Biochemist: The target is a cyanovirin-N domain-containing protein from Pleosporaceae: MHLPTPISTLLLLATSTLAYDSISFTTWNCTDCSPVPGTFCSVNTRSQLPPNLCIPMWNGSTYIRTFDATIPSCQVNLYLEDDCTGAAEVHRENGGRCETKGPTNSFQITC

The starting antibody Fv, with heavy (HC) and light (LC) chains each numbered sequentially: VH: EVQLQQSGPELEKPGASVKISCKASGYTFTSYAMNWVKQSNGKSLEWIGNIIPRNNLISYNQKFKGRATLTVDKSSSTAYMQLKSLTSEDSAVYYCARLDFYNDGIDYWGQGTTLTVSS VL: DIQMTQSPASLSASVGETVTITCRASKNIYNNLAWYQQKQGKSPQLLVYNAFKASEGVPSRFSGSGSGTQFSLKINSLQPEDFGSYYCQHNDLWSSTFGGGTKLEIK

Backbone model:
């Protein structure tokens, strides 16, 4: 009748509202993350997001910078599908160096 | 072309609940996020929360957590915000507002729903 | 939580003048800042996103600048239709905070 350790109690203790183990990144549609005068350069910044959530993203960027990882195992997982299924394209912090990225419609941070 | 049509004005007593609807048209409902914003005294804007219709991912302003509930009905392209345990401080205009993942800005706003809470 | 401090709270100016409205964030928000205009009795409208990018159809006299924690909206050569309220906003898809607003009135 009585369970000594209800699963629901353990689940309620898992969340934090202030400090997430995560990583930050920017995505760019301009070559080498370098705006050229007279051209359009869209930049999207993602920071302070919790890990383990599948989030849609705009599929118009071809470059990414990753930075401010809270621990070395944090990574940005990019997916072609909009539901974080399929193979992940992985980006880890490298000091914000501009890297190319493939087509993507969703991302998920894992640490 | 994009339209967010909100339900009409509400008059409630303290302690009651209210549910405001926001019917979206002119775009693919599951391709954007929906925000809810409170405006008090025609001046202060306060974010209530965000819902992503594709996967029902929801985030709330801590001030409203436990009192506000955001939901969507994808088949009717309609978002809902329910607010319970009303007080006179909840008297305000409430907006639904579409967030564009491209620019992280709120590019279309509903017309607003006026809520009056009085005893 | 991120706090947004917007100043000034109100501003009077004449048509043709240039005005600047500022926002300060309590933490580094990179370029995650938008500006909105709200005319009396109307819903807010997006002016600027990503701190510096004008929304479609926004006149070139509006410009945003800044990054990190300090941001500005500049309105060159004010027109009669520019009077109203202005708000900054930080939004990172998980949380959002508006500045306190600036009411811009005709002198």
């Amino acid at each position: 009748m009585h369970l000594p350790t209800p699963i629901s109690t353990l689940l309620l203790l898992a969340t934090s509202t202030l400090a997430y183990d995560s990583i930050s990144f920017t995505t760019w549609n301009c070559t080498d993350c370098s705006p050229v005068p007279g051209t359009f350069c869209s930049v999207n910044t993602r920071s302070q997001l919790p890990p383990n959530l599948c989030i849609p993203m705009w599929n118009g960027s071809t470059y990414i910078r990753t930075f401010d990882a809270t621990i070395p195992s944090c990574q940005v997982n990019l997916y072609l599908e909009d539901d974080c299924t399929g193979a992940a394209e992985v980006h880890r912090e490298n000091g914000g160096r501009c890297e190319t990225k493939g087509p993507t419609n969703s991302f998920q941070i894992t640490c | 072309e994009v339209q967010l049509q909100q339900s009409g004005p509400e008059l409630e007593k303290p302690g009651a609940s209210v549910k405001i609807s926001c019917k979206a048209s002119g775009y693919t409902f599951t391709s954007y996020a929906m925000n809810w914003v409170k405006q008090s005294n025609g001046k202060s804007l306060e974010w209530i929360g965000n819902i992503i219709p594709r996967n029902n991912l929801i985030s709330y302003n801590q001030k409203f957590k436990g009192r506000a509930t955001l939901t969507v009905d994808k088949s009717s392209s309609t978002a809902y915000m329910q607010l319970k345990s009303l007080t006179s401080e909840d008297s305000a205009v409430y907006y639904c507002a579409r967030l564009d993942f491209y620019n992280d800005g709120i590019d279309y706003w509903g017309q607003g729903t006026t809520l009056t809470v009085s005893s | 939580d991120i706090q947004m401090t917007q100043s000034p709270a109100s501003l009077s100016a004449s048509v043709g003048e240039t005005v600047t409205i500022t926002c300060r964030a309590s933490k580094n928000i990179y370029n995650n800042l938008a500006w909105y205009q709200q005319k009396q009795g109307k819903s807010p409208q997006l002016l600027v996103y990503n701190a510096f990018k004008a929304s479609e159809g926004v006149p070139s006299r509006f410009s945003g600048s800044g990054s990190g924690t300090q941001f500005s909206l500049k309105i060159n050569s004010l027109q009669p239709e520019d009077f109203g309220s202005y708000y900054c906003q930080h939004n990172d898809l998980w949380s959002s905070t508006f500045g306190g607003g600036t009411k811009l009135e005709i002198k």

Structural biologist: Every structure and every effect on binding here comes from computation, not experiment.

Biochemist: The first step is LC N32E, in CDR-L1, where the asparagine only grazes target T45. Does it hurt predicted binding?

Structural biologist: Yes, badly. No reliable complex emerges, and such a faint original contact doesn't explain why.

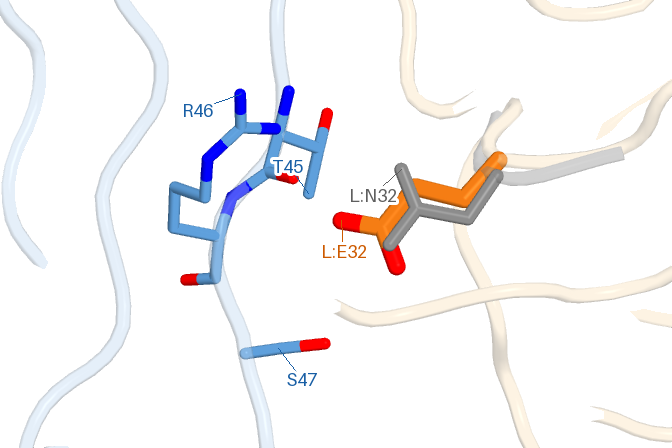
LC N32E overlaid on the earlier pose near target T45, R46 and S47, with the old side chain gray, the new orange and the target blue. Here and below, any dashes link polar atoms that lie close in one sampled model; the text goes by what most predictions agree on, which may be fewer bonds.

Biochemist: Next is HC L57I/F101L with LC Y30E/L93S. HC L57 rests on target L53 and I55, while HC F101 meets P56 and hydrogen-bonds through its backbone to N44. LC Y30 brushes target T45, and LC L93 lies against R46. Is this predicted to bind better?

Structural biologist: No, far worse, with no convincing pose. Losing hydrophobic packing at several sites could be responsible, but no single mutation can be blamed.

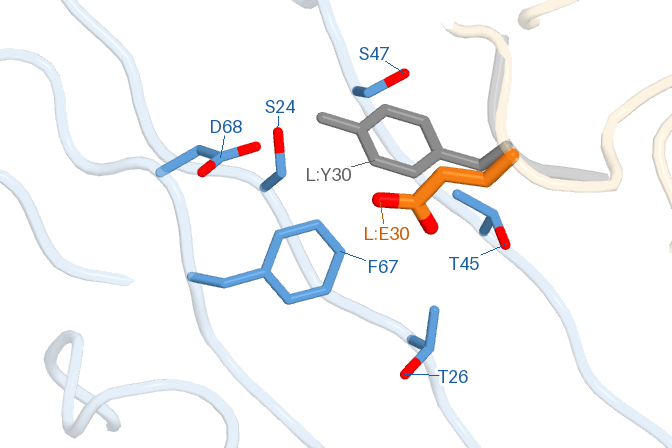
LC Y30E overlaid on the earlier pose near target T26, T45 and S47.

Biochemist: Is LC N31Q, at a residue just reaching target V43, likely to hurt the interaction?

Structural biologist: Yes, it likely hurts greatly. The binder no longer docks convincingly. Perhaps the extra methylene doesn't fit, though the contacts don't show that.

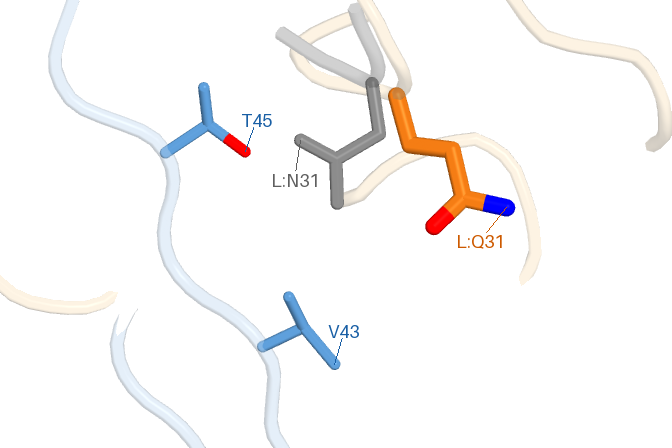
LC N31Q overlaid on the earlier pose near target V43 and T45.

Biochemist: Now HC F101P/Y102F with LC N32Q/W94F. Besides the positions we've met, HC Y102 contacts target F40 and W58, with a backbone bond to N44. LC W94 sits against target Y20, L49 and P50, hydrogen-bonding to Y20. Does this hurt predicted binding?

Structural biologist: No, it is essentially unchanged, so the start remains the current lead. The pose shifts. HC P101 makes a backbone bond to target R46, and HC F102 keeps N44 and W58 but trades F40 for N59. LC Q32 hydrogen-bonds to target T45 and S47, while LC F94 swaps Y20 for L53. Gains and losses may cancel.

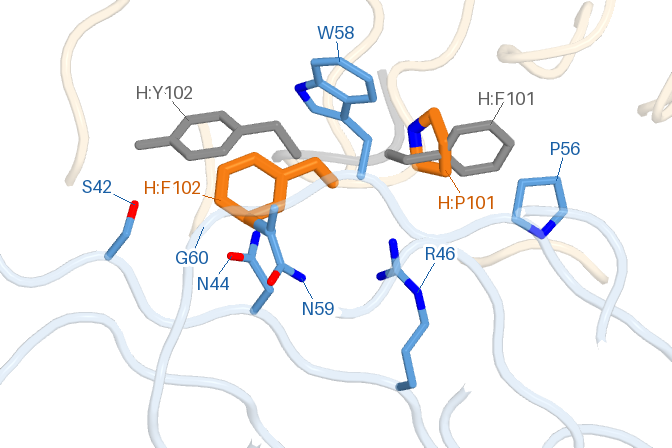
HC F101P/Y102F with target N44, R46, P56, W58 and N59.

Biochemist: Take HC Y102K with LC N32E/F52H/K53R. In CDR-L2, F52 has no lasting contact and K53 leans on target F40. Is this variant predicted to be the better binder?

Structural biologist: Yes, and it becomes the current lead. HC K102 retains target N44 and W58, plausibly because a backbone bond needs no ring and lysine's methylenes can lie against tryptophan. LC H52 and R53 both meet target F40. LC E32 contacts target V43 through T45 and hydrogen-bonds to T45, including its backbone. N32E alone fared badly, so context evidently matters, and the credit belongs to the combination.

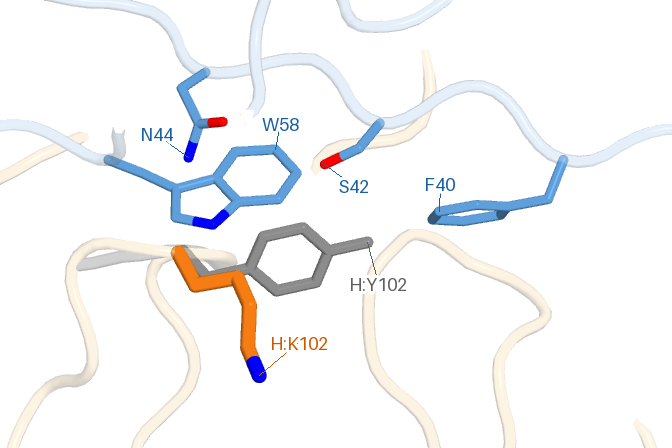
HC Y102K with target F40, S42, N44 and W58.

Biochemist: Is LC L93R, replacing the CDR-L3 leucine against target R46, likely to hurt the interaction?

Structural biologist: Yes, likely severely, and no dependable pose remains. Leucine can nestle against arginine's aliphatic stem, so losing that fit and bringing two positive charges together may both count.

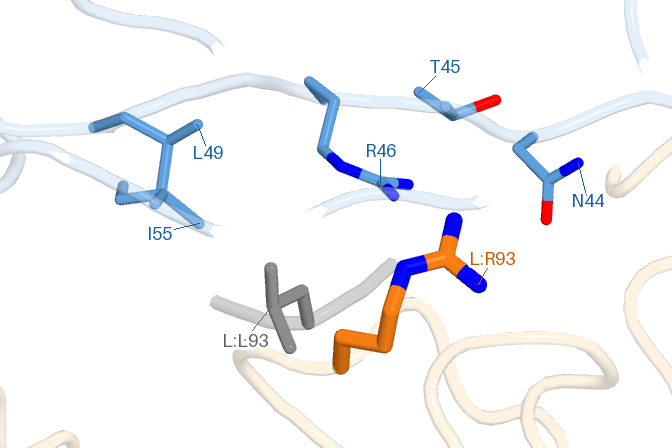
LC L93R with target T45, R46 and L49.

Biochemist: In the current lead, LC W94 lies against target Y20 and L49. Does W94H hurt predicted binding?

Structural biologist: No, it helps, and we carry it forward. The histidine only skims target S47 and L49. The bulky indole seems unnecessary, but the contacts don't explain the gain.

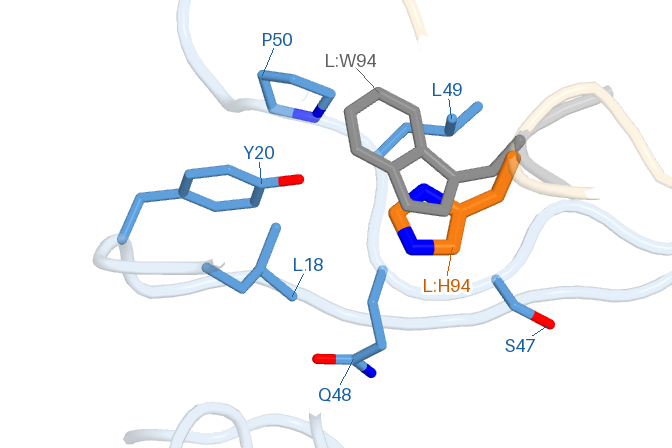
LC W94H with target Y20, S47, L49 and P50.

Biochemist: HC L57, in CDR-H2, now touches target P50, L53 and I55. Is L57Y predicted to bind better?

Structural biologist: Yes, it becomes the current lead. Tyrosine covers target L49, P50 and L53, giving up I55. Its broad ring probably suits this hydrophobic loop.

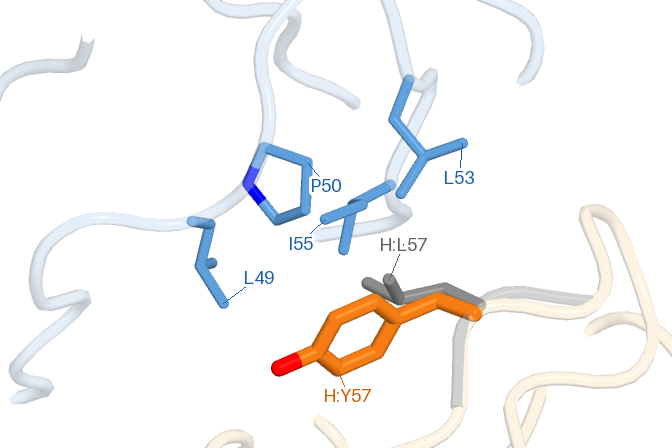
HC L57Y with target L49, P50, L53 and I55.

Biochemist: HC D104, in CDR-H3, hydrogen-bonds to target N44 and forms a salt bridge with R46. Is D104E likely to hurt the interaction?

Structural biologist: No, it probably stays the same, and we keep aspartate. Glutamate holds no persistent contact, while HC K102 gains a backbone bond to target N44. That particular salt bridge appears dispensable, at least with the charge preserved.

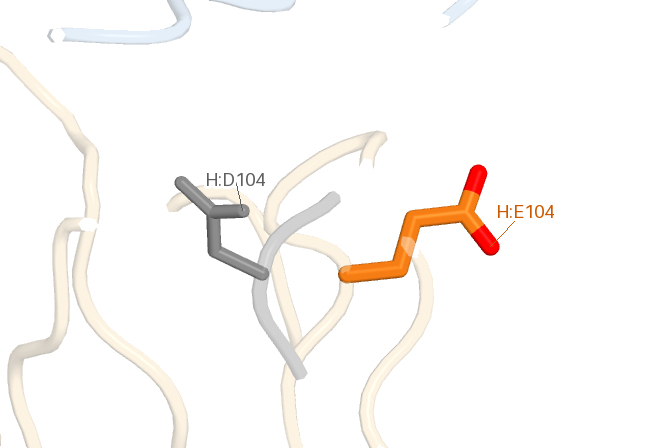
HC D104E, with the earlier binder overlaid on the new pose.

Biochemist: Consider HC N55I/Y57V with LC E32V/L93D. HC N55 touches target L53 and hydrogen-bonds to the C54 backbone. The others hold the target's L49 loop, T45 strand and R46, respectively. Does this hurt predicted binding?

Structural biologist: Yes, drastically, leaving no credible complex. Isoleucine and valine cannot make side-chain hydrogen bonds, and two hydrophobic contacts shrink, so the causes may be several. An acid offered to target R46 doesn't rescue the set.

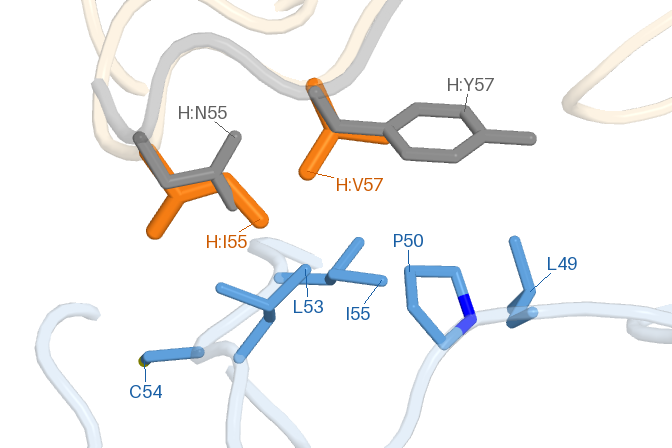
HC N55I/Y57V with target L49, P50, L53 and C54.

Biochemist: LC E32N restores the original residue in place of the glutamate bonded to target T45. Is it predicted to be the better binder?

Structural biologist: No, comparable, so E32 stays. Asparagine only brushes target V43 through T45, and LC R53 loses F40. However, HC F101 and K102 gain backbone bonds to target N44, and LC Y30 reaches T26, perhaps compensating. The current lead apparently doesn't depend on that glutamate.

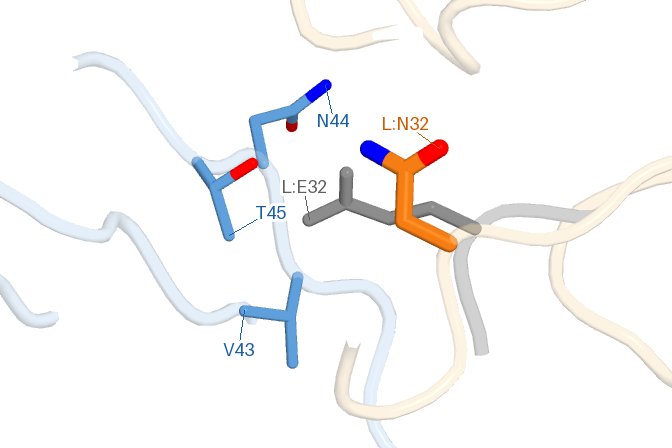
LC E32N with target V43, N44 and T45.

Biochemist: Next, HC I52T/Y57F/F101I with LC E32K. HC I52 grazes target I55, HC Y57 covers the L49 loop, HC F101 rests on P56, and LC E32 holds T45. Is this likely to hurt the interaction?

Structural biologist: Yes, likely by a lot. HC F57 and I101 preserve their packing, and I101 adds a backbone bond to target R46, but HC T52 loses contact. LC K32 still bonds to target T45, yet puts positive charge beside R46. The pose moves, breaking hydrogen bonds from HC D104, LC N31 and LC N50 to target N44, V43 and S42, respectively. Repulsion is plausible, but this step doesn't isolate it.

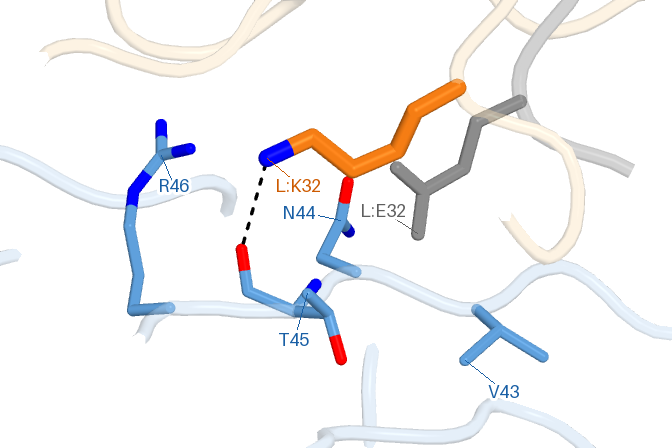
LC E32K with target V43, N44, T45 and R46.

Biochemist: HC I52K/Y57D/F101P/D104Y changes those same three HC positions, plus the aspartate paired with target R46. Does it hurt predicted binding?

Structural biologist: Yes, heavily, and the binder finds no trustworthy placement. Putting charges beside hydrophobic target residues while removing the acid could explain it. Proline was tolerated at HC 101 in another combination.

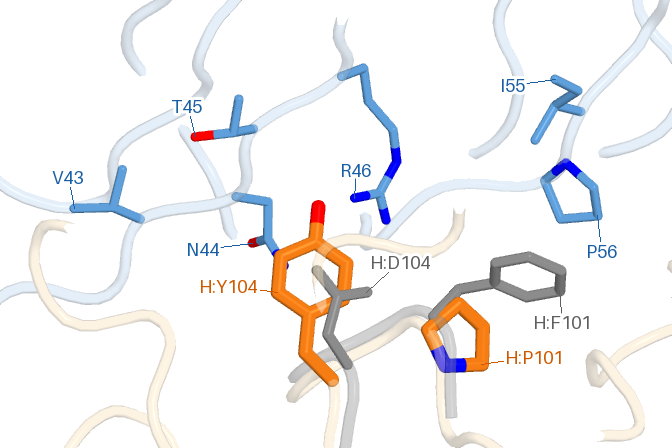
HC F101P/D104Y overlaid on the earlier pose near target N44, R46 and P56.

Biochemist: What about HC D104T alone, at the residue bonded to target N44 and R46? Is it predicted to bind better?

Structural biologist: No, worse. Threonine merely skims target V43. HC Y57 loses target L49 and LC N31 its bond to V43, despite some gains elsewhere. Glutamate also lost the direct contacts but was tolerated, suggesting that negative charge matters here.

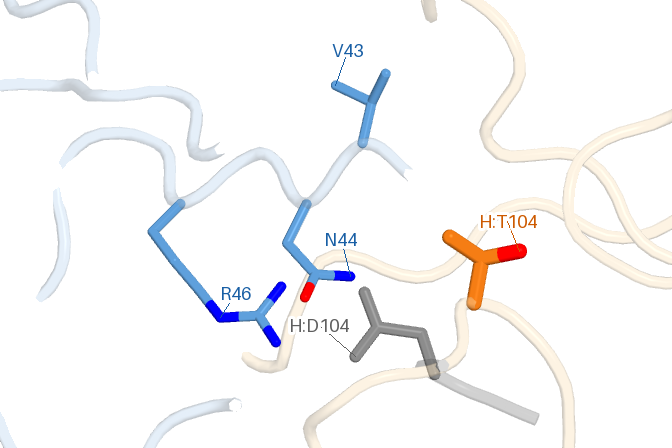
HC D104T with target V43, N44 and R46.

Biochemist: HC N103 only grazes target N44. Is N103L likely to hurt the interaction?

Structural biologist: No, it probably stays the same, and we keep asparagine. Leucine finds no stable partner, while HC F101 and K102 gain backbone bonds to target N44. This side chain seems to contribute little.

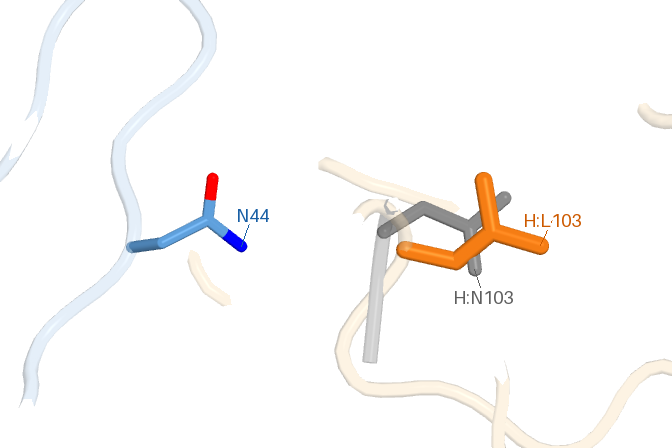
HC N103L with target N44.

Biochemist: Which design comes out best overall?

Structural biologist: HC L57Y/Y102K with LC N32E/F52H/K53R/W94H, predicted to bind far better than the start: VH: EVQLQQSGPELEKPGASVKISCKASGYTFTSYAMNWVKQSNGKSLEWIGNIIPRNNYISYNQKFKGRATLTVDKSSSTAYMQLKSLTSEDSAVYYCARLDFKNDGIDYWGQGTTLTVSS VL: DIQMTQSPASLSASVGETVTITCRASKNIYNELAWYQQKQGKSPQLLVYNAHRASEGVPSRFSGSGSGTQFSLKINSLQPEDFGSYYCQHNDLHSSTFGGGTKLEIK

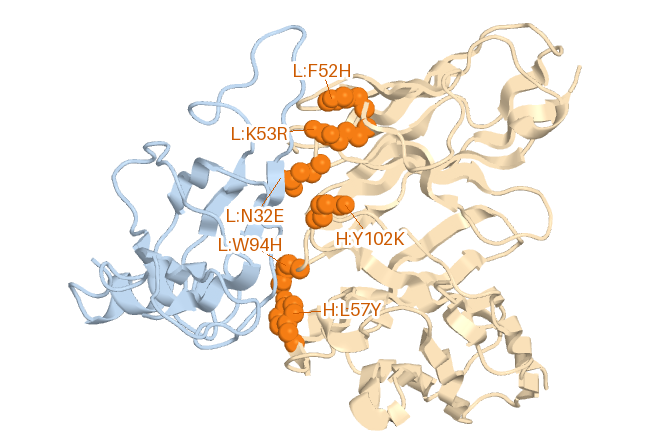
The final complex, with the target pale blue, the binder pale orange and the changed side chains as orange spheres.

Biochemist: So what does this target want from a binder?

Structural biologist: The predictions favor tyrosine at HC 57 over target L49, P50 and L53, leucine at LC 93 against R46, and an acid at HC 104. They prefer histidine to tryptophan at LC 94, and asparagine to glutamine at LC 31, which bonds to the target's C41 and V43 backbone. LC 32 accepts glutamate or asparagine in the final setting.

The modelled interface also pairs HC R54 with target D82, HC N55 with the C54 backbone, and LC N50 with S42. Packing comes from HC F101 on target P56, HC K102 on W58, LC Y30 on W28, and LC H52 and R53 on F40, though none of these is tested alone.

The predictions argue against positive charge beside target R46, a neutral residue such as threonine at HC 104, and stripping several packing contacts at once.